# Nanobody mutations against an AbiEi antitoxin

The target was the transcriptional regulator AbiEi, a type IV toxin-antitoxin system antitoxin from Candidatus Aquiluna sp. UB-MaderosW2red.

Target sequence: MDSIVQKIRRSVARQSSDVVLRKDMLRFGSSARVDVALAQLVDIGSLIRIGRGVYAKTRKTASGDVVLEGSFWALSREALSKLGVEYEVHPLIRAWEAGETDQIPMRLIVKTATRVSRKMSVGQIGIEYVSKF

Starting nanobody, numbered sequentially along the chain: EVQLVESGGGLVQTGDSLRLSCAASGSLLFLLGMAWFRQAPGKQRELVARVLDSGKAVYADFAKVRFTISRDTAKQTVYLQMSSLRPEDTAVYYCAVPTFGGTYWGQGTQVTVSS

The predicted pose of the binder on its target:
Amino acid sequence: MDSIVQKIRRSVARQSSDVVLRKDMLRFGSSARVDVALAQLVDIGSLIRIGRGVYAKTRKTASGDVVLEGSFWALSREALSKLGVEYEVHPLIRAWEAGETDQIPMRLIVKTATRVSRKMSVGQIGIEYVSKF
Amino acid sequence: EVQLVESGGGLVQTGDSLRLSCAASGSLLFLLGMAWFRQAPGKQRELVARVLDSGKAVYADFAKVRFTISRDTAKQTVYLQMSSLRPEDTAVYYCAVPTFGGTYWGQGTQVTVSS
Repeated sequence: MDSIVQKIRRSVARQSSDVVLRKDMLRFGSSARVDVALAQLVDIGSLIRIGRGVYAKTRKTASGDVVLEGSFWALSREALSKLGVEYEVHPLIRAWEAGETDQIPMRLIVKTATRVSRKMSVGQIGIEYVSKF
Repeated sequence: EVQLVESGGGLVQTGDSLRLSCAASGSLLFLLGMAWFRQAPGKQRELVARVLDSGKAVYADFAKVRFTISRDTAKQTVYLQMSSLRPEDTAVYYCAVPTFGGTYWGQGTQVTVSS
């Protein structure tokens, strides 16, 4: 019989997305047991928690460093989409990505129609939610 | 703490090629990608190329044909391959990583192109 950790690990390995939602893992066991399993995957460097119920795939390098499989910005947008949050990217970030400005964006800002209470961050780096640009 | 170290600069002749490297250390999370800037004597620092978090490369007009930006995410390293170098490419080349609240800059590497 597979443990909950093994079931989650297999599910994560099969999905193409680098974003792992806690709610999707609840099909494998109780809330408490799923939380323990997710914490174990964080401890071994397979996942990093970026917000409440939101994890990202990680890997260990040969030197033992834990690195993201994707960028925090891309993972955060993917998480918002998976959570059903409609958002709009700040014009300065869009201009930077299009090569229309040499000014490097200082903040990761999205506009949402509804208030979003879920903090998403890694270290000092986080997503800001605004109602207007 | 993030540190950026550029290397690969030097004195070369018109028509030569150089490959610049920028190695990032520390817990580096590529937010918006990585970029190369350059600053010639008496001029303002200007963007040369950027590689976005998606892997897409975006170039300044002067760099589109002769320069290629690439990255190795496993090594946390970005490269600038420069070909058909000209005296006007003489500058200090800086690696940059945009982050929340600021940009990390390397110390720069000198590229000098003689005629």

All structures and binding effects described here were computed, not measured.

## Mutant 1: leucine 31 to isoleucine, leucine 32 to alanine, arginine 50 to tyrosine

When these mutations were applied, predicted binding went down. They reshaped two CDR1 side chains and removed a positive charge from CDR2. Neither the starting nanobody nor the mutant could be placed reliably on the target, so no contact explained the decline.

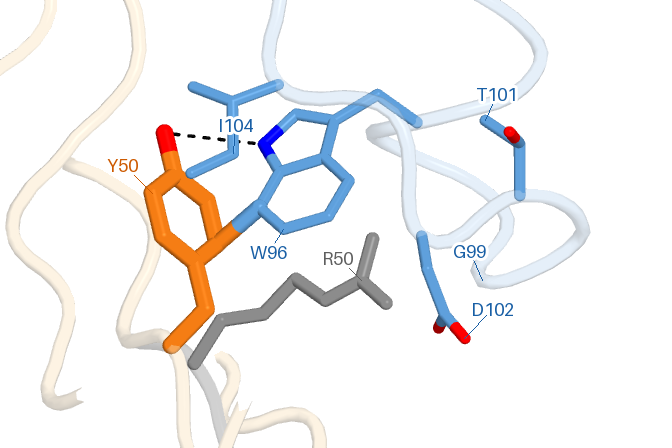
Arginine 50 to tyrosine is shown with target Trp96, Thr101 and Asp102; in close-ups, old side chains are gray, new ones orange and target residues blue. Throughout, dashed lines are the polar contacts of just the one model drawn; the text goes by what most predictions agree on, which may be fewer bonds.

## Mutant 2: leucine 29 to isoleucine, arginine 50 to tyrosine, valine 58 to isoleucine

With the incumbent, still the starting sequence, as the baseline, this set lowered predicted affinity. The CDR2 charge was again removed, this time alongside conservative swaps in CDR1 and CDR2. The binding mode remained uncertain.

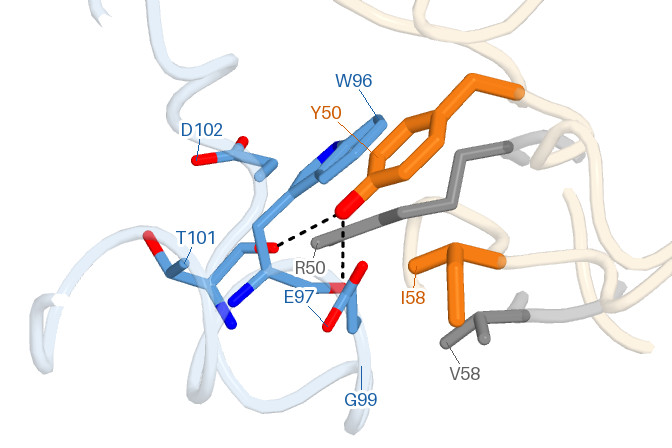
Arginine 50 to tyrosine and valine 58 to isoleucine are shown with target Trp96, Gly99 and Asp102.

## Mutant 3: phenylalanine 30 to serine, leucine 32 to isoleucine, glycine 102 to arginine

With these mutations, the modelled binder appeared to hold the target less tightly. CDR1 lost an aromatic ring and CDR3 gained a charge, but without a dependable complex the cause was unclear.

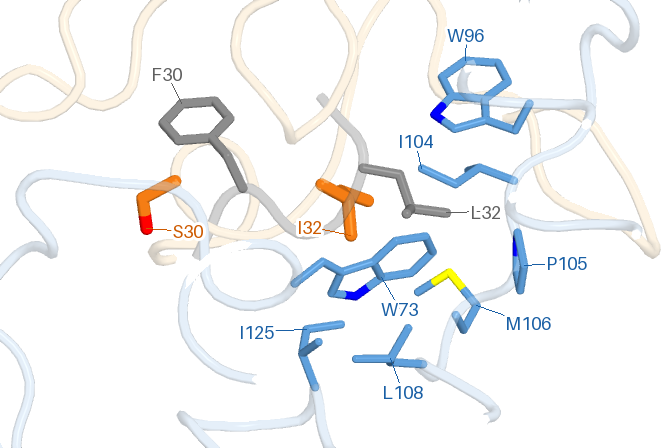
Leucine 32 to isoleucine and phenylalanine 30 to serine are shown with target Trp73, Trp96 and Pro105.

## Mutant 4: leucine 32 to phenylalanine, aspartate 53 to histidine, phenylalanine 100 to arginine

When this trio was introduced, computed binding fell. CDR1 gained bulk, CDR2 lost an acid and CDR3 exchanged a ring for a charge. The placement was again too uncertain to interpret.

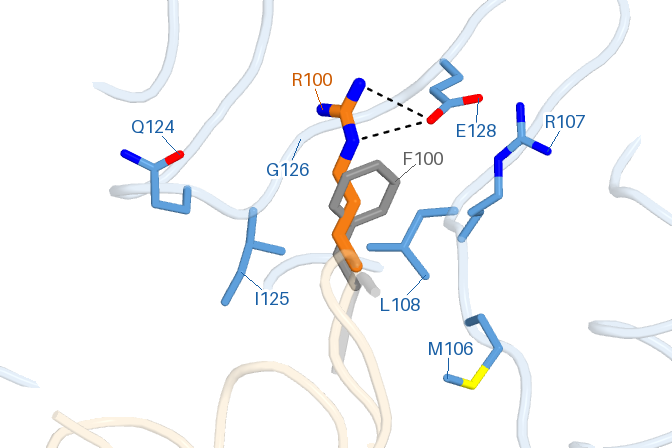
Phenylalanine 100 to arginine is shown with target Met106, Arg107 and Leu108.

## Mutant 5: aspartate 53 to tryptophan, phenylalanine 100 to tyrosine, threonine 103 to glycine

Relative to the incumbent, these changes reduced predicted affinity. A large ring in CDR2 and an extra hydroxyl and glycine in CDR3 yielded no trustworthy interface. The starting sequence stayed in place.

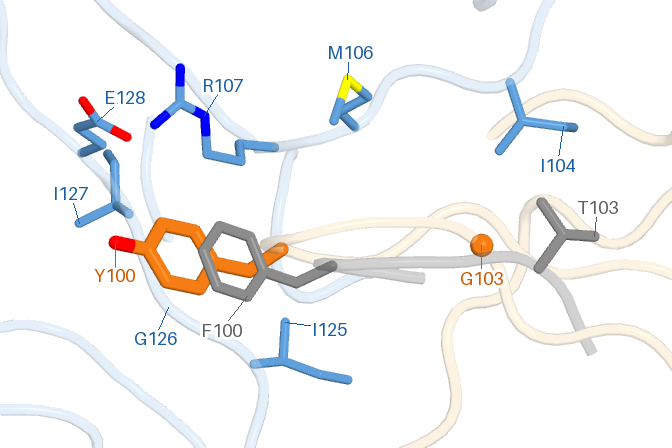
Phenylalanine 100 to tyrosine and threonine 103 to glycine are shown with target Met106, Arg107 and Ile125.

## Mutant 6: phenylalanine 30 to glycine, valine 58 to leucine, glycine 102 to arginine

With these mutations, the modelled binder appeared to bind more tightly, and it became the incumbent. A defined complex emerged, although the new residues made only glancing contacts. Binder Gly30 lay by target Ser71, Phe72 and Ile125, binder Leu58 by target Trp96 through Gly99, and binder Arg102 by target Met106.

Unchanged residues made the firmer contacts. Removing the CDR1 ring may have let them settle against the target, but no mutation was isolated, and the same arginine had been part of the unsuccessful mutant 3.

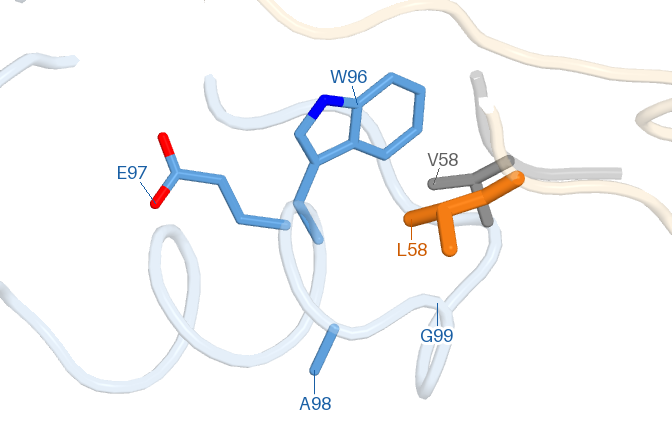
Valine 58 to leucine is shown with target Trp96, Glu97, Ala98 and Gly99.

## Mutant 7: leucine 32 to threonine, glycine 101 to proline, arginine 102 to histidine

When these mutations were applied, predicted binding dropped sharply and the defined complex was lost. Binder Leu32 had rested against target Trp73, Pro105 and Leu108, a nonpolar patch probably ill suited to a small, polar threonine. Binder Gly101 had formed a main-chain hydrogen bond with target Met106, which a rigid proline lacking an amide hydrogen could disrupt. Binder Arg102 had little contact to lose.

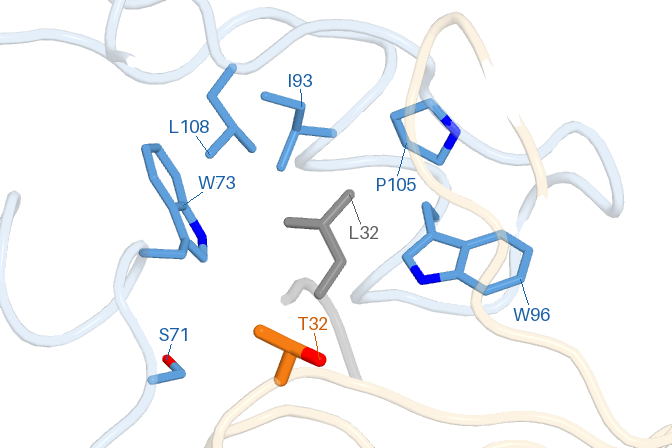
Leucine 32 to threonine, overlaid on the earlier design's pose, is shown with target Trp73, Pro105 and Leu108.

## Mutant 8: glycine 30 to tyrosine, arginine 50 to leucine, aspartate 53 to methionine

Against the incumbent, this set greatly lowered predicted affinity and left no reliable placement. Binder Arg50 had lain against target Trp96, hydrogen-bonded to the backbones of Trp96 and Thr101, and formed a salt bridge with Asp102. Leucine could supply none of those polar interactions.

Tyrosine returned a ring to CDR1, possibly crowding it. Methionine removed binder Asp53's hydrogen bond to target Ser71, and any relief from repulsion by target Glu97 evidently did not offset the combined losses.

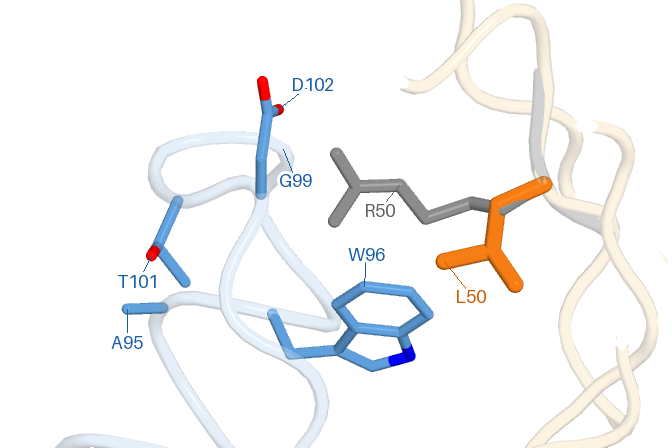
Arginine 50 to leucine, overlaid on the earlier design's pose, is shown with target Trp96, Thr101 and Asp102.

## Mutant 9: leucine 28 to isoleucine, phenylalanine 100 to tryptophan, glycine 101 to phenylalanine

With these mutations, the modelled binder appeared to bind far less tightly, and its position became uncertain. Binder Leu28 had contacted target Val122 and Ile125, while binder Phe100 had nestled against target Arg107, Leu108 and Ile125. Enlarging neighboring CDR3 residues may have overfilled this site and displaced binder Gly101's hydrogen bond.

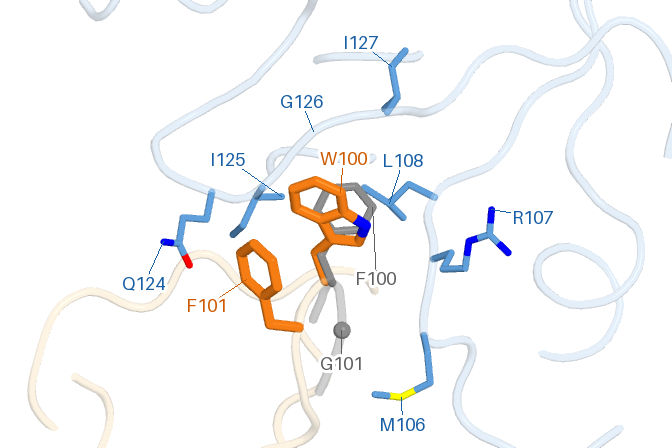
Phenylalanine 100 to tryptophan and glycine 101 to phenylalanine are shown with target Met106, Arg107, Leu108 and Ile125.

## Mutant 10: leucine 32 to isoleucine, leucine 58 to valine, proline 98 to phenylalanine

When these mutations were applied, predicted binding rose greatly, giving a new incumbent in a shifted orientation. Binder Ile32 kept target Pro105, traded Trp73 and Leu108 for Trp96, and made a hydrogen bond involving backbone with that tryptophan. Binder Phe98 reached target Trp96 as well as Ile104, which the proline had already contacted. The restored binder Val58 sat against target Gly99.

Binder Leu29 gained a main-chain hydrogen bond to target Phe72, and binder Gly101 switched its bond from target Met106 to Pro105. Packing was lost between binder Leu47 and target Asp102, and between binder Asp53 and target Ser71. Fuller coverage of the target's helical Trp96 plausibly helped, though no single mutation could be credited.

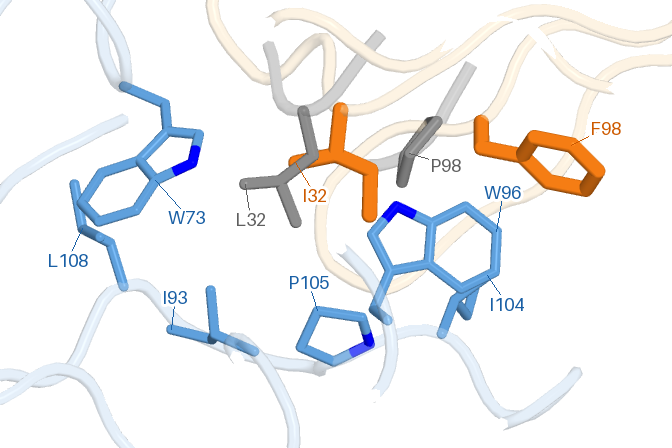
Leucine 32 to isoleucine and proline 98 to phenylalanine are shown with target Trp96, Ile104 and Pro105.

## Mutant 11: arginine 50 to leucine, phenylalanine 100 to methionine, arginine 102 to isoleucine

With the new incumbent as the baseline, this set sharply lowered predicted affinity, and no dependable complex remained. Binder Arg50's salt bridge was removed again. Binder Phe100 had been surrounded by target Trp73, Ile93 and Pro105 through Leu108, a largely hydrophobic site that flexible methionine might fill less well. Binder Arg102 had only brushed target Ile104.

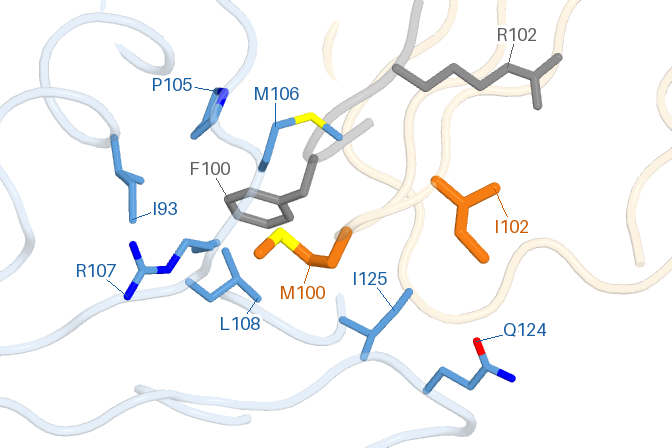
Phenylalanine 100 to methionine and arginine 102 to isoleucine are shown with target Ile93, Pro105 and Leu108.

## Mutant 12: leucine 31 to isoleucine, aspartate 53 to glutamine, serine 54 to asparagine

With these mutations, the modelled binder appeared to bind less tightly. Binder Gln53 leaned on target Ser71 without the aspartate's hydrogen bond. Binder residues 31 and 54 lost faint contacts with target Trp73 and Arg77, respectively. These small losses may together have outweighed a new contact between binder Lys56 and target Ala98.

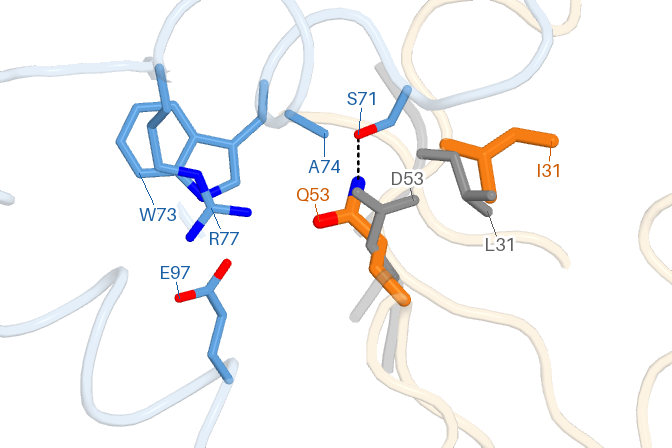
Aspartate 53 to glutamine and leucine 31 to isoleucine are shown with target Ser71, Trp73 and Arg77.

## Mutant 13: leucine 31 to phenylalanine, aspartate 53 to leucine

When this pair was applied, predicted binding stayed roughly flat, and the incumbent was kept. Binder Leu53 also gave up the hydrogen bond but lay against target Ser71 and Trp73, while binder Phe31 contacted Ser71 more fully than leucine had. Added packing may have compensated, suggesting that the bond was replaceable.

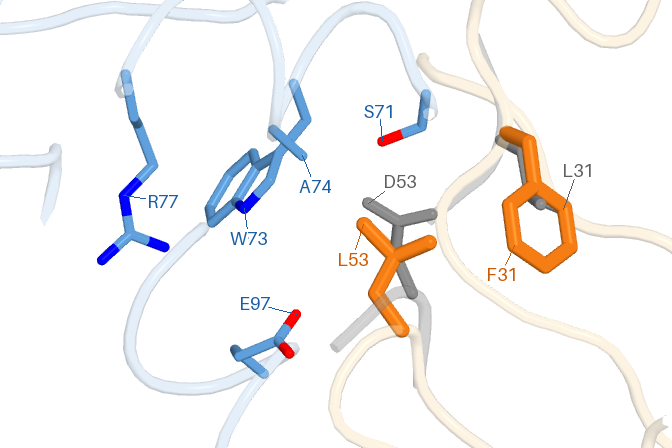
Aspartate 53 to leucine and leucine 31 to phenylalanine are shown with target Ser71 and Trp73.

## Mutant 14: arginine 50 to glycine, leucine 52 to valine, valine 58 to serine

Relative to the incumbent, these changes greatly reduced predicted affinity. Binder Gly50 and Ser58 made no lasting contact, forfeiting the interactions with target Trp96, Gly99, Thr101 and Asp102. Binder Val52 only grazed target Trp96 and Glu97, where leucine had fitted closely. The smaller CDR2 residues apparently could not reach the helix end and following loop.

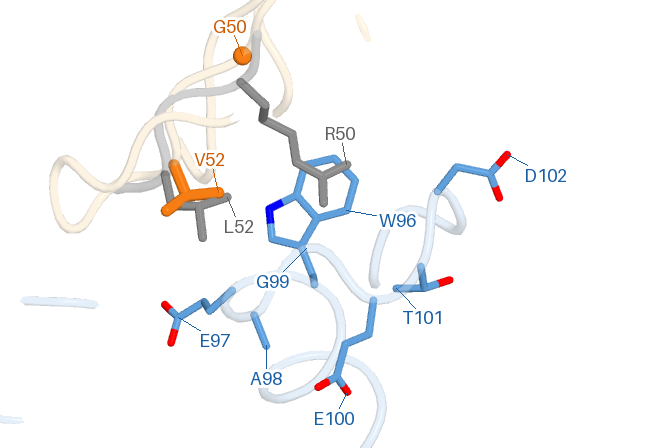
Arginine 50 to glycine and leucine 52 to valine are shown with target Trp96, Glu97 and Asp102.

## Mutant 15: leucine 29 to valine, phenylalanine 98 to glutamate

With this pair, the modelled binder appeared to bind more tightly, and it became the incumbent. Binder Val29 preserved the contacts with target Leu68 and Val122 and the main-chain bond to Phe72. Binder Glu98 still lay against target Trp96 and Ile104, so a ring was apparently unnecessary there.

Binder Ile32 added packing against target Trp73 and Ile104 but lost its hydrogen bond to Trp96, and binder Arg50 lost its bond to target Thr101. The broader packing may have helped, but the contacts did not clearly explain the gain.

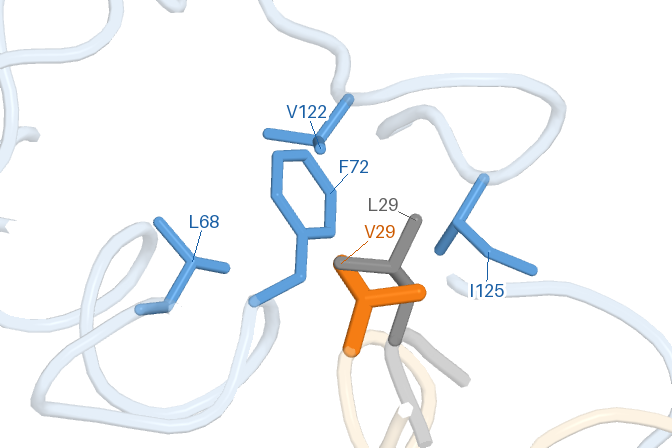
Leucine 29 to valine is shown with target Leu68, Phe72 and Val122.

## The final design

Mutant 15 was the best overall, with a confidently modelled interface and far stronger predicted binding than the start. It carried leucine 29 to valine, phenylalanine 30 to glycine, leucine 32 to isoleucine, proline 98 to glutamate and glycine 102 to arginine.

Final sequence: EVQLVESGGGLVQTGDSLRLSCAASGSLVGLIGMAWFRQAPGKQRELVARVLDSGKAVYADFAKVRFTISRDTAKQTVYLQMSSLRPEDTAVYYCAVETFGRTYWGQGTQVTVSS

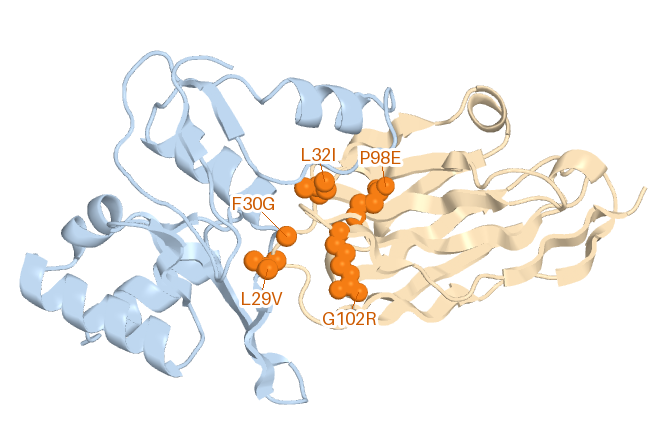
The final complex is shown with the target pale blue, the binder pale orange and side chains differing from the start as orange spheres.

## What the target wanted from a binder

The predictions favored hydrophobic coverage of the target's helical Trp73 and Trp96 and its Ile104 to Leu108 loop. Binder Ile32 and Phe100 supplied much of this, supported by Leu52 and Glu98 against target Trp96. A small aliphatic residue at binder position 29 met target Leu68 and Val122, while the main chains of binder Val29 and Gly101 bonded to target Phe72 and Pro105.

Around that core, the models favored a long, positive side chain at binder position 50 to pair with target Asp102, which the binder's framework Phe37 also contacted. Binder Asp53 hydrogen-bonded to target Ser71 and the Ala74 backbone and formed a salt bridge with Arg77, although leucine was tolerated there alongside binder Phe31.

The predictions disfavored replacing binder Arg50, Phe100 or Gly101, shrinking the CDR2 side chains, or placing a ring at position 30 or a polar residue at 32. Every mutant combined several changes, so these preferences remained inferences.